# A nanobody against a Holliday junction resolvase

The target was a Holliday junction resolvase from Caudoviricetes, or possibly one domain of it. The binding effects and structures described here come from prediction, not measurement.

Target sequence: MFLICLDPSLNSYGYAIFDIRNKPKLLNYGHINNNHFETKDEGKKLIHLEMFLSTLRQNYFPHKVVKEEWVNQAGLSGYKLALVHGITNKVFAFSEVEELNNKSFKKDFTGNGSASKEDVENEVKKYSKRIWHKNKELNFLTDDASDSVGIGIHWLVQNEYLPKL

Starting nanobody: QVQLVESGGGLVQAGGSLRLSCAASGFPGRILLTYWYRQAPGKEREWVAAIILRSGETRYADSVKGRFTISRDNAKNTVYLQMNSLKPEDTAVYYCNVFWLDEERGLQWYWGQGTQVTVSA

Predicted starting complex, target first:
């Protein structure tokens, strides 16, 4: 079984993929960059996200999904984020999906509910030897996927696939 | 050495047909999703069609729906765009763009160089 870990965003959609059939193994991580579709047309951006997420669903099966919980936010960015969560839920409508609260995740994972991306990345790196089969430090130079990997590790610890470090 | 090569472009009269190919070679991993884009002079680049290579699931822009067909030959690592009932407004450089699994760097985008399609009135 795979674990698909998602950090939904309109422009930089974070993902991480674990193989959890045995000892947990991080297979892939990164972000889906939607900047190629620079347009006011949110419908086209959502079509592209749907295609990317459908690609992940089809290539990593059977799976469980863990994603950041939708939290109501005011203004245009809250509206756009709700659309992104809507598409995510549509694509994974027949999958087992678990949501994690962002502040609780950050507090439990890093000790700081307002943790920065760097704080999450540093915590993720503590797990590198346990989950990264190449015996190398995880590389986030070009990808803002540390939260997606962190969401996955947090879920794995909560579900006793990994010890808390 | 990763290569993504478009071919099949050219000059055609309105109402005619062309078949574009997007041939991939040297990829150390699987291509998962292929887009076709086009860019006409003085216009923004727009997507045309997409295909998920595992399932064959497709999507089309409204401007080409019913006239263009995207297809795949997974054995040859090639995606095709069959363009029928061509119109002068289809004149553009056509690019393929692939979403592929690099075993070292994870999921990556890669762009082709483009092929010119010119449709005369």
């Amino acid at each position: 079984m795979f674990l698909i870990c998602l950090d939904p965003s309109l422009n930089s959609y974070g993902y991480a993929i674990f193989d959890i059939r045995n000892k947990p193994k991080l297979l892939n991580y990164g972000h889906i960059n939607n900047n190629h579709f620079e347009t006011k047309d949110e419908g086209k951006k959502l079509i592209h996200l749907e295609m990317f997420l459908s690609t992940l669903r089809q290539n990593y099966f059977p799976h469980k999904v863990v994603k950041e919980e939708w939290v109501n936010q005011a203004g245009l960015s809250g509206y756009k984020l709700a659309l992104v969560h809507g598409i995510t839920n549509k694509v994974f409508a027949f999958s087992e999906v678990e949501e994690l609260n962002n502040k609780s995740f950050k507090k439990d994972f890093t000790g700081n509910g307002s943790a920065s991306k760097e704080d999450v990345e540093n915590e993720v790196k503590k797990y590198s030897k346990r989950i990264w089969h190449k015996n190398k430090e995880l590389n986030f130079l070009t990808d803002d996927a540390s939260d997606s990997v962190g969401i996955g590790i947090h879920w794995l610890v909560q579900n006793e696939y990994l010890p808390k470090l | 050495q990763v290569q993504l090569v478009e071919s099949g472009g050219g000059l055609v009269q309105a109402g005619g047909s062309l078949r574009l190919s997007c041939a991939a070679s040297g990829f150390p991993g699987r291509i998962l999703l292929t887009y076709w884009y086009r860019q006409a002079p003085g216009k923004e680049r727009e997507w045309v069609a997409a295909i998920i290579l595992r399932s064959g699931e497709t999507r089309y822009a409204d401007s080409v729906k019913g006239r263009f067909t995207i297809s795949r030959d997974n054995a040859k690592n090639t995606v095709y765009l069959q363009m029928n009932s061509l119109k002068p407004e289809d004149t553009a450089v056509y690019y393929c763009n692939v979403f592929w699994l690099d075993e070292e760097r994870g999921l990556q985008w890669y762009w082709g160089q483009g092929t010119q399609v010119t449709v005369s009135a």

Residues are numbered sequentially along each chain, not by an antibody scheme. The binder began against a helical face of the target. Its CDR1 laid Leu32 and Leu33 across target Met51, Phe52 and Thr55, while Tyr35 hydrogen-bonded to target His48. CDR2 gathered around target Gln58 and formed a salt bridge from Arg59 to target Glu50. CDR3 reached target Tyr15, His36, Phe52 and Lys134. Each mutant was made from, and compared with, the best design so far, called the template.

## L101M

Binder Leu101, in CDR3, only grazed target Asn28 and Tyr60. With L101M, predicted binding was essentially unaffected. Methionine settled against Tyr60, but exchanging one hydrophobic side chain for another at this margin apparently gained little. Leucine stayed.

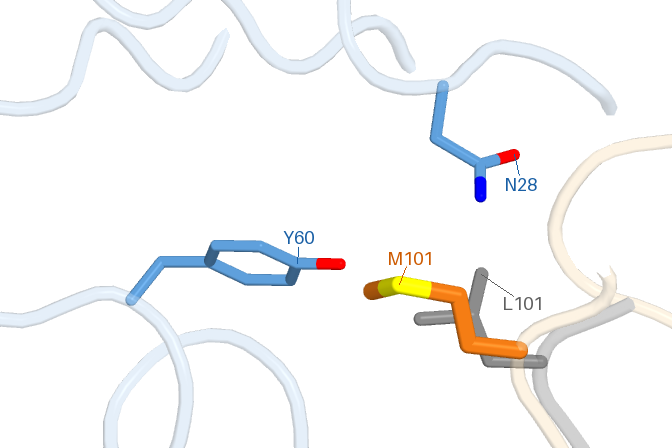
L101M near target Asn28 and Tyr60, with the old side chain gray, the new one orange and target residues blue. The close-ups each come from a single predicted structure, whose polar contacts are dashed; the text counts only contacts that most of the models share.

## L107W

Binder Leu107, also in CDR3, rested on target Tyr15. When L107W was tried, modelled binding dropped. Tryptophan touched target Phe52, Thr55, Leu56 and Tyr60 instead, and binder Arg54 stopped packing on target Asn59. The broad indole probably could not occupy leucine's seat, and its wider reach did not compensate. The change was discarded.

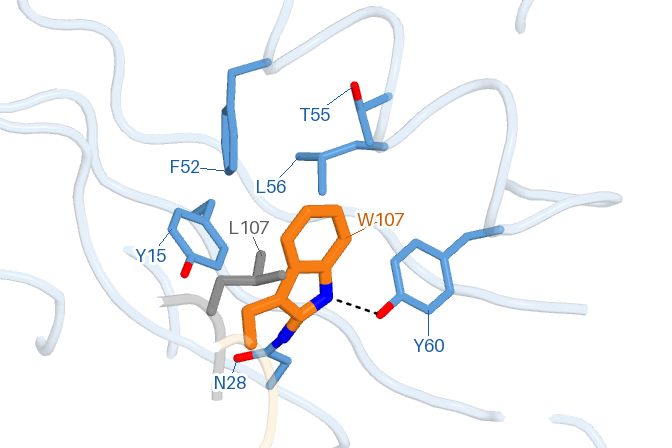
L107W with target Tyr15, Phe52, Thr55, Leu56 and Tyr60.

## I52E

Binder Ile52, in CDR2, lay against target Met51, Ser54 and Gln58. Next to the template, the I52E mutant was predicted to bind far worse, and it was set aside. No reliable pose emerged. Burying a carboxylate against methionine would cost hydration with no countercharge in return, a plausible cause.

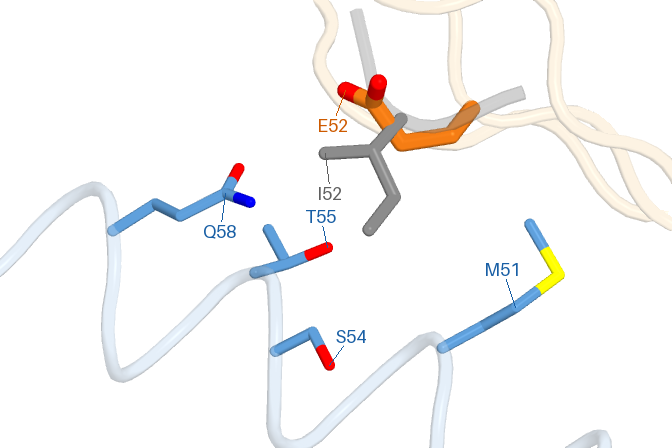
I52E with target Met51, Ser54, Thr55 and Gln58.

## L33M

Binder Leu33 covered target Met51 and Phe52. L33M counted as a downgrade to predicted binding and was not kept. The mutant could not be placed with confidence. Since methionine is also hydrophobic, leucine's compact, branched shape may have mattered as well as its nonpolar character.

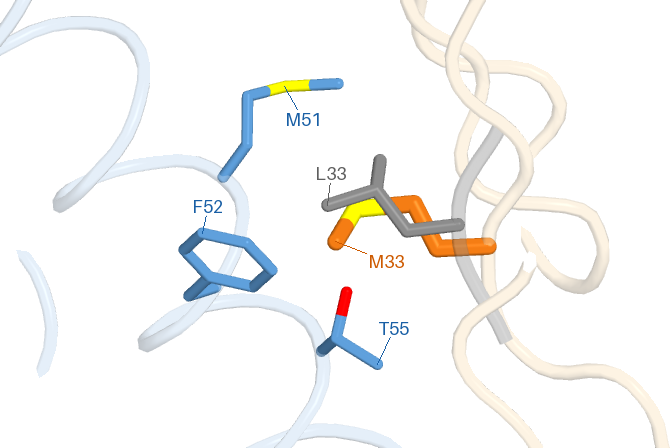
L33M with target Met51, Phe52 and Thr55.

## L33R

L33R altered the same leucine over target Met51 and Phe52. It yielded a binder expected to grip far less firmly than the template, again without a trustworthy pose. A long, charged side chain presumably suited this nonpolar patch even less than methionine had. Leucine remained.

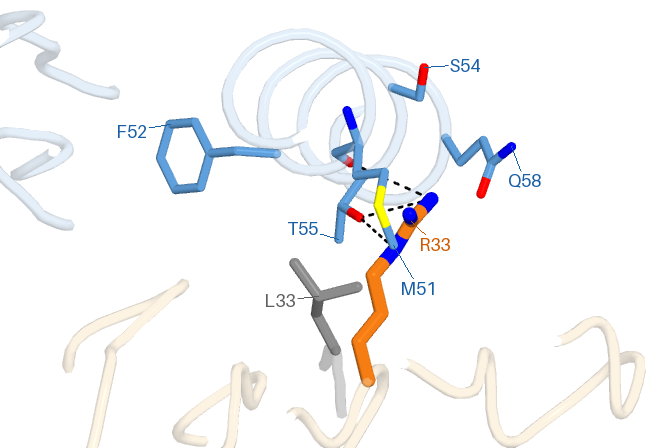
L33R with target Met51, Phe52, Thr55 and Gln58.

## R105P

Binder Arg105, in CDR3, had no lasting contact with the target. With R105P, computed binding improved, and this mutant became the template. Proline packed against target Tyr29 and Trp132. Its ring suits aromatic faces and may also have steadied the loop.

The pose shifted as well. Binder Leu32 reached target Asn59, Leu33 reached target Thr55, and Tyr37 hydrogen-bonded to target His48. Binder Tyr35 lost a hydrogen bond to that histidine, Glu103 lost its bond to target Lys134, and Arg59 lost its salt bridge.

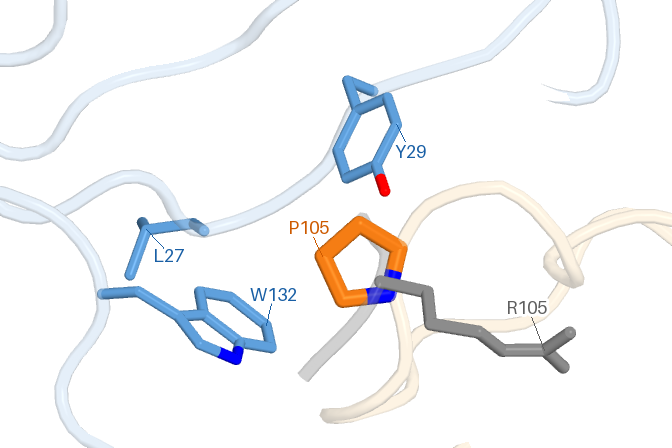
R105P with target Leu27, Tyr29 and Trp132, the old binder laid onto the new pose.

## R54H and E103W

Binder Arg54 hydrogen-bonded to the backbone of target Gln58 and lay along Gln58 and Asn59, while binder Glu103 skimmed target His133 and Lys134. When R54H and E103W were tried together, modelled binding fell. Histidine kept only the packing on Gln58. Tryptophan made a backbone hydrogen bond to Lys134, and binder Gln108 left target Asn28. Histidine's shorter reach may have contributed, but the changes were not separated. Neither was kept.

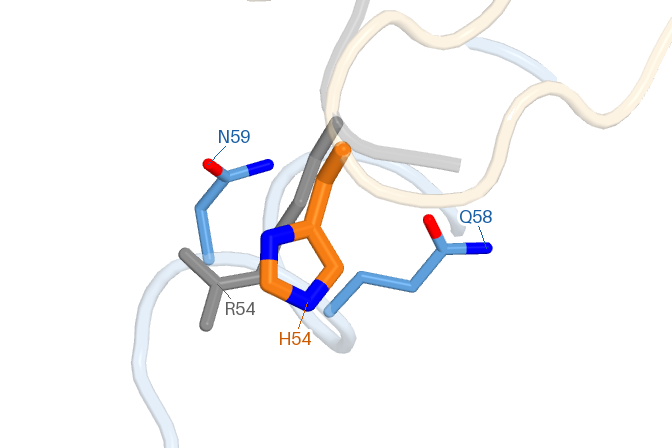
R54H with target Gln58 and Asn59.

## L33S and F99L

Binder Leu33 now touched target Met51, Phe52 and Thr55, and binder Phe99, in CDR3, touched target Tyr15, Phe52 and Leu56. Next to the template, the mutant carrying L33S and F99L was predicted to bind far worse.

Serine merely brushed Thr55, while Leu99 met Phe52 and Thr55. The salt bridge returned, but binder Glu44 approached the like-charged target Glu38, and hydrogen bonds to the target backbone at His48 and Gln58 were lost. Shrinking two side chains around Phe52 may have left it poorly covered, though this pair could not apportion the blame. The template stood.

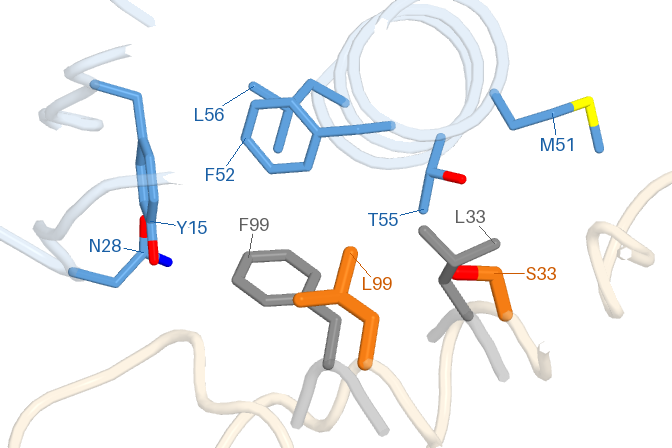
L33S and F99L with target Tyr15, Met51, Phe52, Thr55 and Leu56.

## R30P

Binder Arg30, in CDR1, hydrogen-bonded to target Asn59. R30P amounted to a downgrade in predicted binding and was dropped. Proline made no persistent contact, and the pose moved, taking binder Leu32 off Asn59 and Leu33 off target Thr55, although Leu107 regained target Tyr15. Proline cannot donate a hydrogen bond, and its rigidity may also have disturbed the loop.

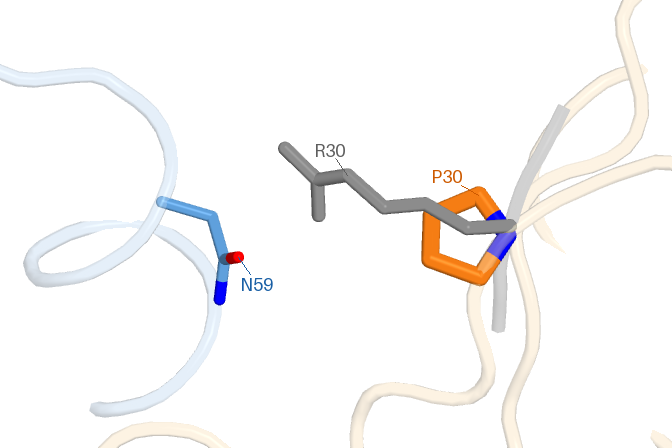
R30P with target Asn59.

## F99I

Binder Phe99 spanned target Tyr15, Phe52 and Leu56. F99I yielded a binder computed to grip far less firmly than the template. Isoleucine retained only Phe52, and CDR1 lost packing on target Met51, Thr55 and Asn59. Branching next to the backbone may have fitted poorly here. Phenylalanine was retained.

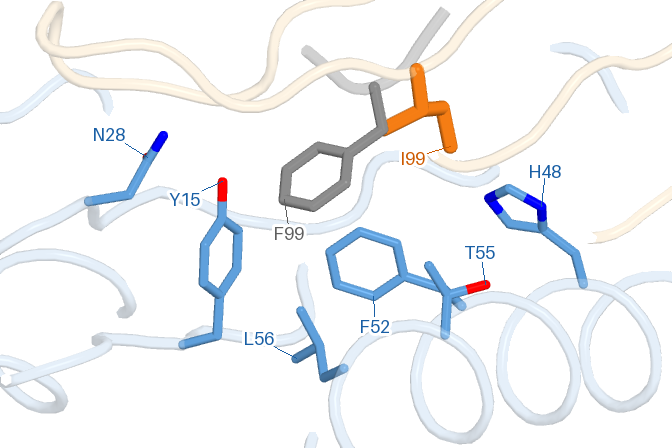
F99I with target Tyr15, Phe52, Thr55 and Leu56.

## L101D and G106P

Binder Leu101 made only glancing contact with target Tyr60, as did binder Gly106 with target Tyr29. With L101D and G106P together, predicted binding improved, and both entered the template.

Aspartate stayed at the margin, near target Asn28 and Tyr60, while proline packed on Tyr29. The pose shifted again. Binder Tyr35 met target His36 and Phe37 and exchanged its hydrogen bond to the backbone of target His48 for one to the side chain. Binder Leu32 and Leu33 left target Asn59 and Thr55, respectively. A stiffer loop and less exposed hydrophobic surface were both plausible benefits, but neither change was tested alone.

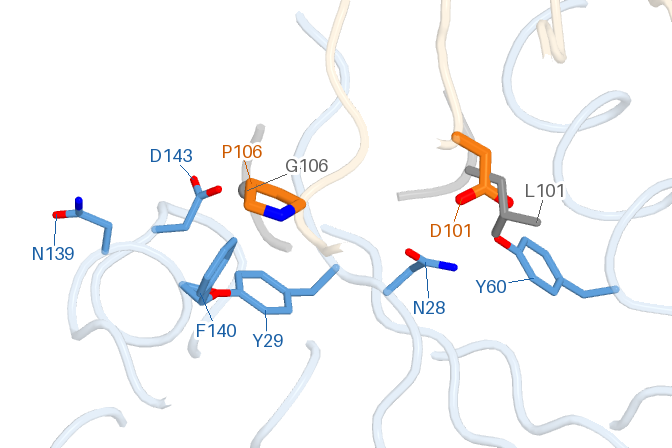
L101D and G106P with target Asn28, Tyr29, Tyr60 and Asp143.

## I51L and L107F

Binder Ile51 scarcely reached target Met51, and binder Leu107 now rested on target Asn28. When I51L and L107F were tried, modelled binding declined, so neither was adopted. Leu51 remained peripheral. Phenylalanine packed on Asn28 and target Tyr60 and made a backbone hydrogen bond to Asn28, while binder Tyr35 moved from target His36 and Phe37 toward Met51. These contacts did not explain the decline or show which change caused it.

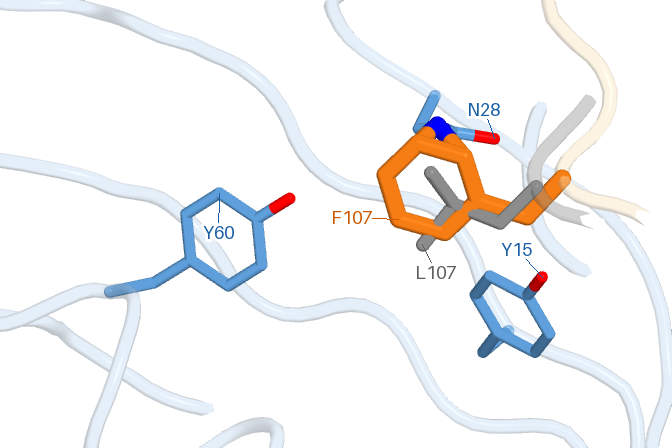
L107F with target Tyr15, Asn28 and Tyr60.

## L33S

In this template, binder Leu33 sat on target Met51 and Phe52. Next to it, the mutant with L33S alone was predicted to bind worse. Serine hydrogen-bonded to target Thr55, and binder Asp101 to target Asn28, but Tyr35 lost its bond to the side chain of target His48. The new polar contacts apparently could not replace leucine's cover of the nonpolar patch, so leucine stayed.

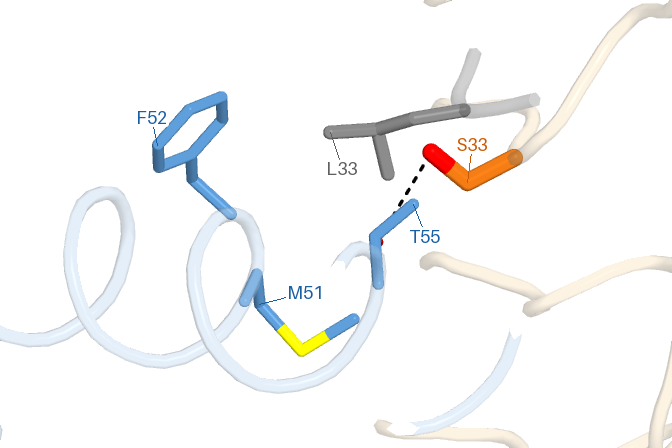
L33S with target Met51, Phe52 and Thr55.

## F99L

Binder Phe99 by now packed only on target Phe52. F99L alone proved an upgrade to predicted binding and joined the template. Leucine kept that contact. Binder Leu107 gained packing and a backbone hydrogen bond with target Tyr15, and binder Tyr35 reached target Met51, while contacts with target Leu27 and Asn59 lapsed.

The smaller side chain may have let CDR3 settle closer, without isoleucine's branch beside the backbone. The earlier predicted loss with F99L had involved both L33S and a different template, so it was a poor guide to this change alone.

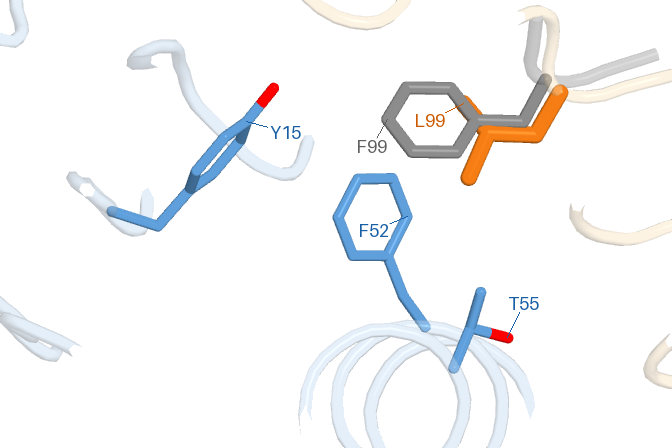
F99L with target Tyr15, Phe52 and Thr55.

## L107Y

Binder Leu107 packed on target Tyr15, Asn28 and Phe52, with backbone hydrogen bonds to the first two. L107Y yielded a binder expected to grip about as firmly as the template. Tyrosine preserved all these contacts, added packing on target Leu56 and Tyr60, and hydrogen-bonded to Tyr60. The cost of accommodating and dehydrating it may have offset those additions. Leucine was kept.

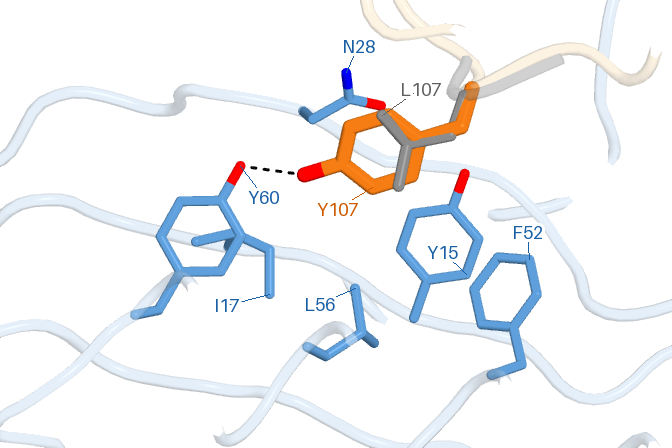
L107Y with target Tyr15, Asn28, Phe52, Leu56 and Tyr60.

## Y35N

Binder Tyr35 hydrogen-bonded to target His48 and packed on it and on target Met51. With Y35N, predicted binding suffered, and the change was rejected. Asparagine held no stable contact, probably being too short to bridge the gap. Binder Tyr37 took up a hydrogen bond to His48, but binder Asn97 lost its bond to target His36.

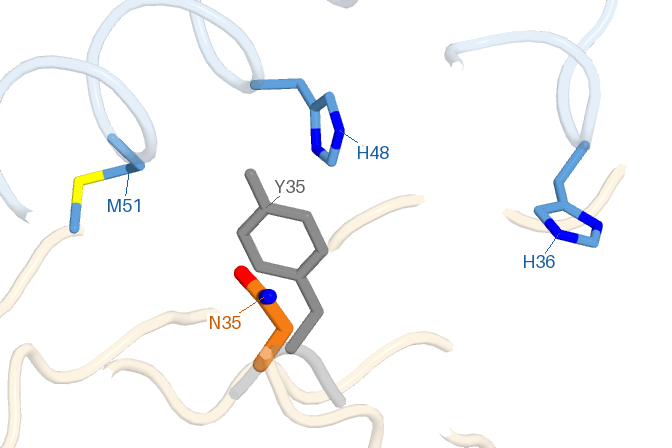
Y35N with target His36, His48 and Met51.

## The final design

The best design carried F99L, L101D, R105P and G106P, all in CDR3. It was predicted to bind far better than the starting nanobody, with a confidently modelled interface.

Final nanobody: QVQLVESGGGLVQAGGSLRLSCAASGFPGRILLTYWYRQAPGKEREWVAAIILRSGETRYADSVKGRFTISRDNAKNTVYLQMNSLKPEDTAVYYCNVLWDDEEPPLQWYWGQGTQVTVSA

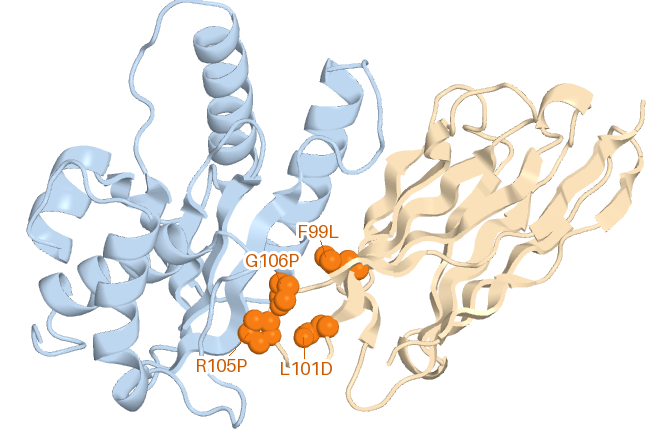
The final complex, with the target pale blue, the binder pale orange and side chains that differ from the start as orange spheres.

## What the target wants

The predictions favored compact hydrophobic side chains on the target's helical face: binder Leu33 and Ile52 on Met51, and Leu99, in the final loop, on Phe52. Binder Tyr35 offered both a ring and a hydrogen bond to target His48. Polar residues lined the rim, with binder Arg30 bonding to target Asn59, Ser55 and Glu57 to target Gln58, and Arg59 to target Glu50.

In CDR3, the predictions favored Pro105 against target Tyr29 and Trp132, and Pro106 and Asp101 as a pair. Leucine or tyrosine served at binder position 107, with the backbone bonding to target Tyr15 and Asn28.

They disfavored charge at binder positions 33 and 52, methionine or serine at 33, asparagine at 35, proline at 30, isoleucine at 99 and tryptophan at 107. Extra contacts alone did not ensure better predicted binding.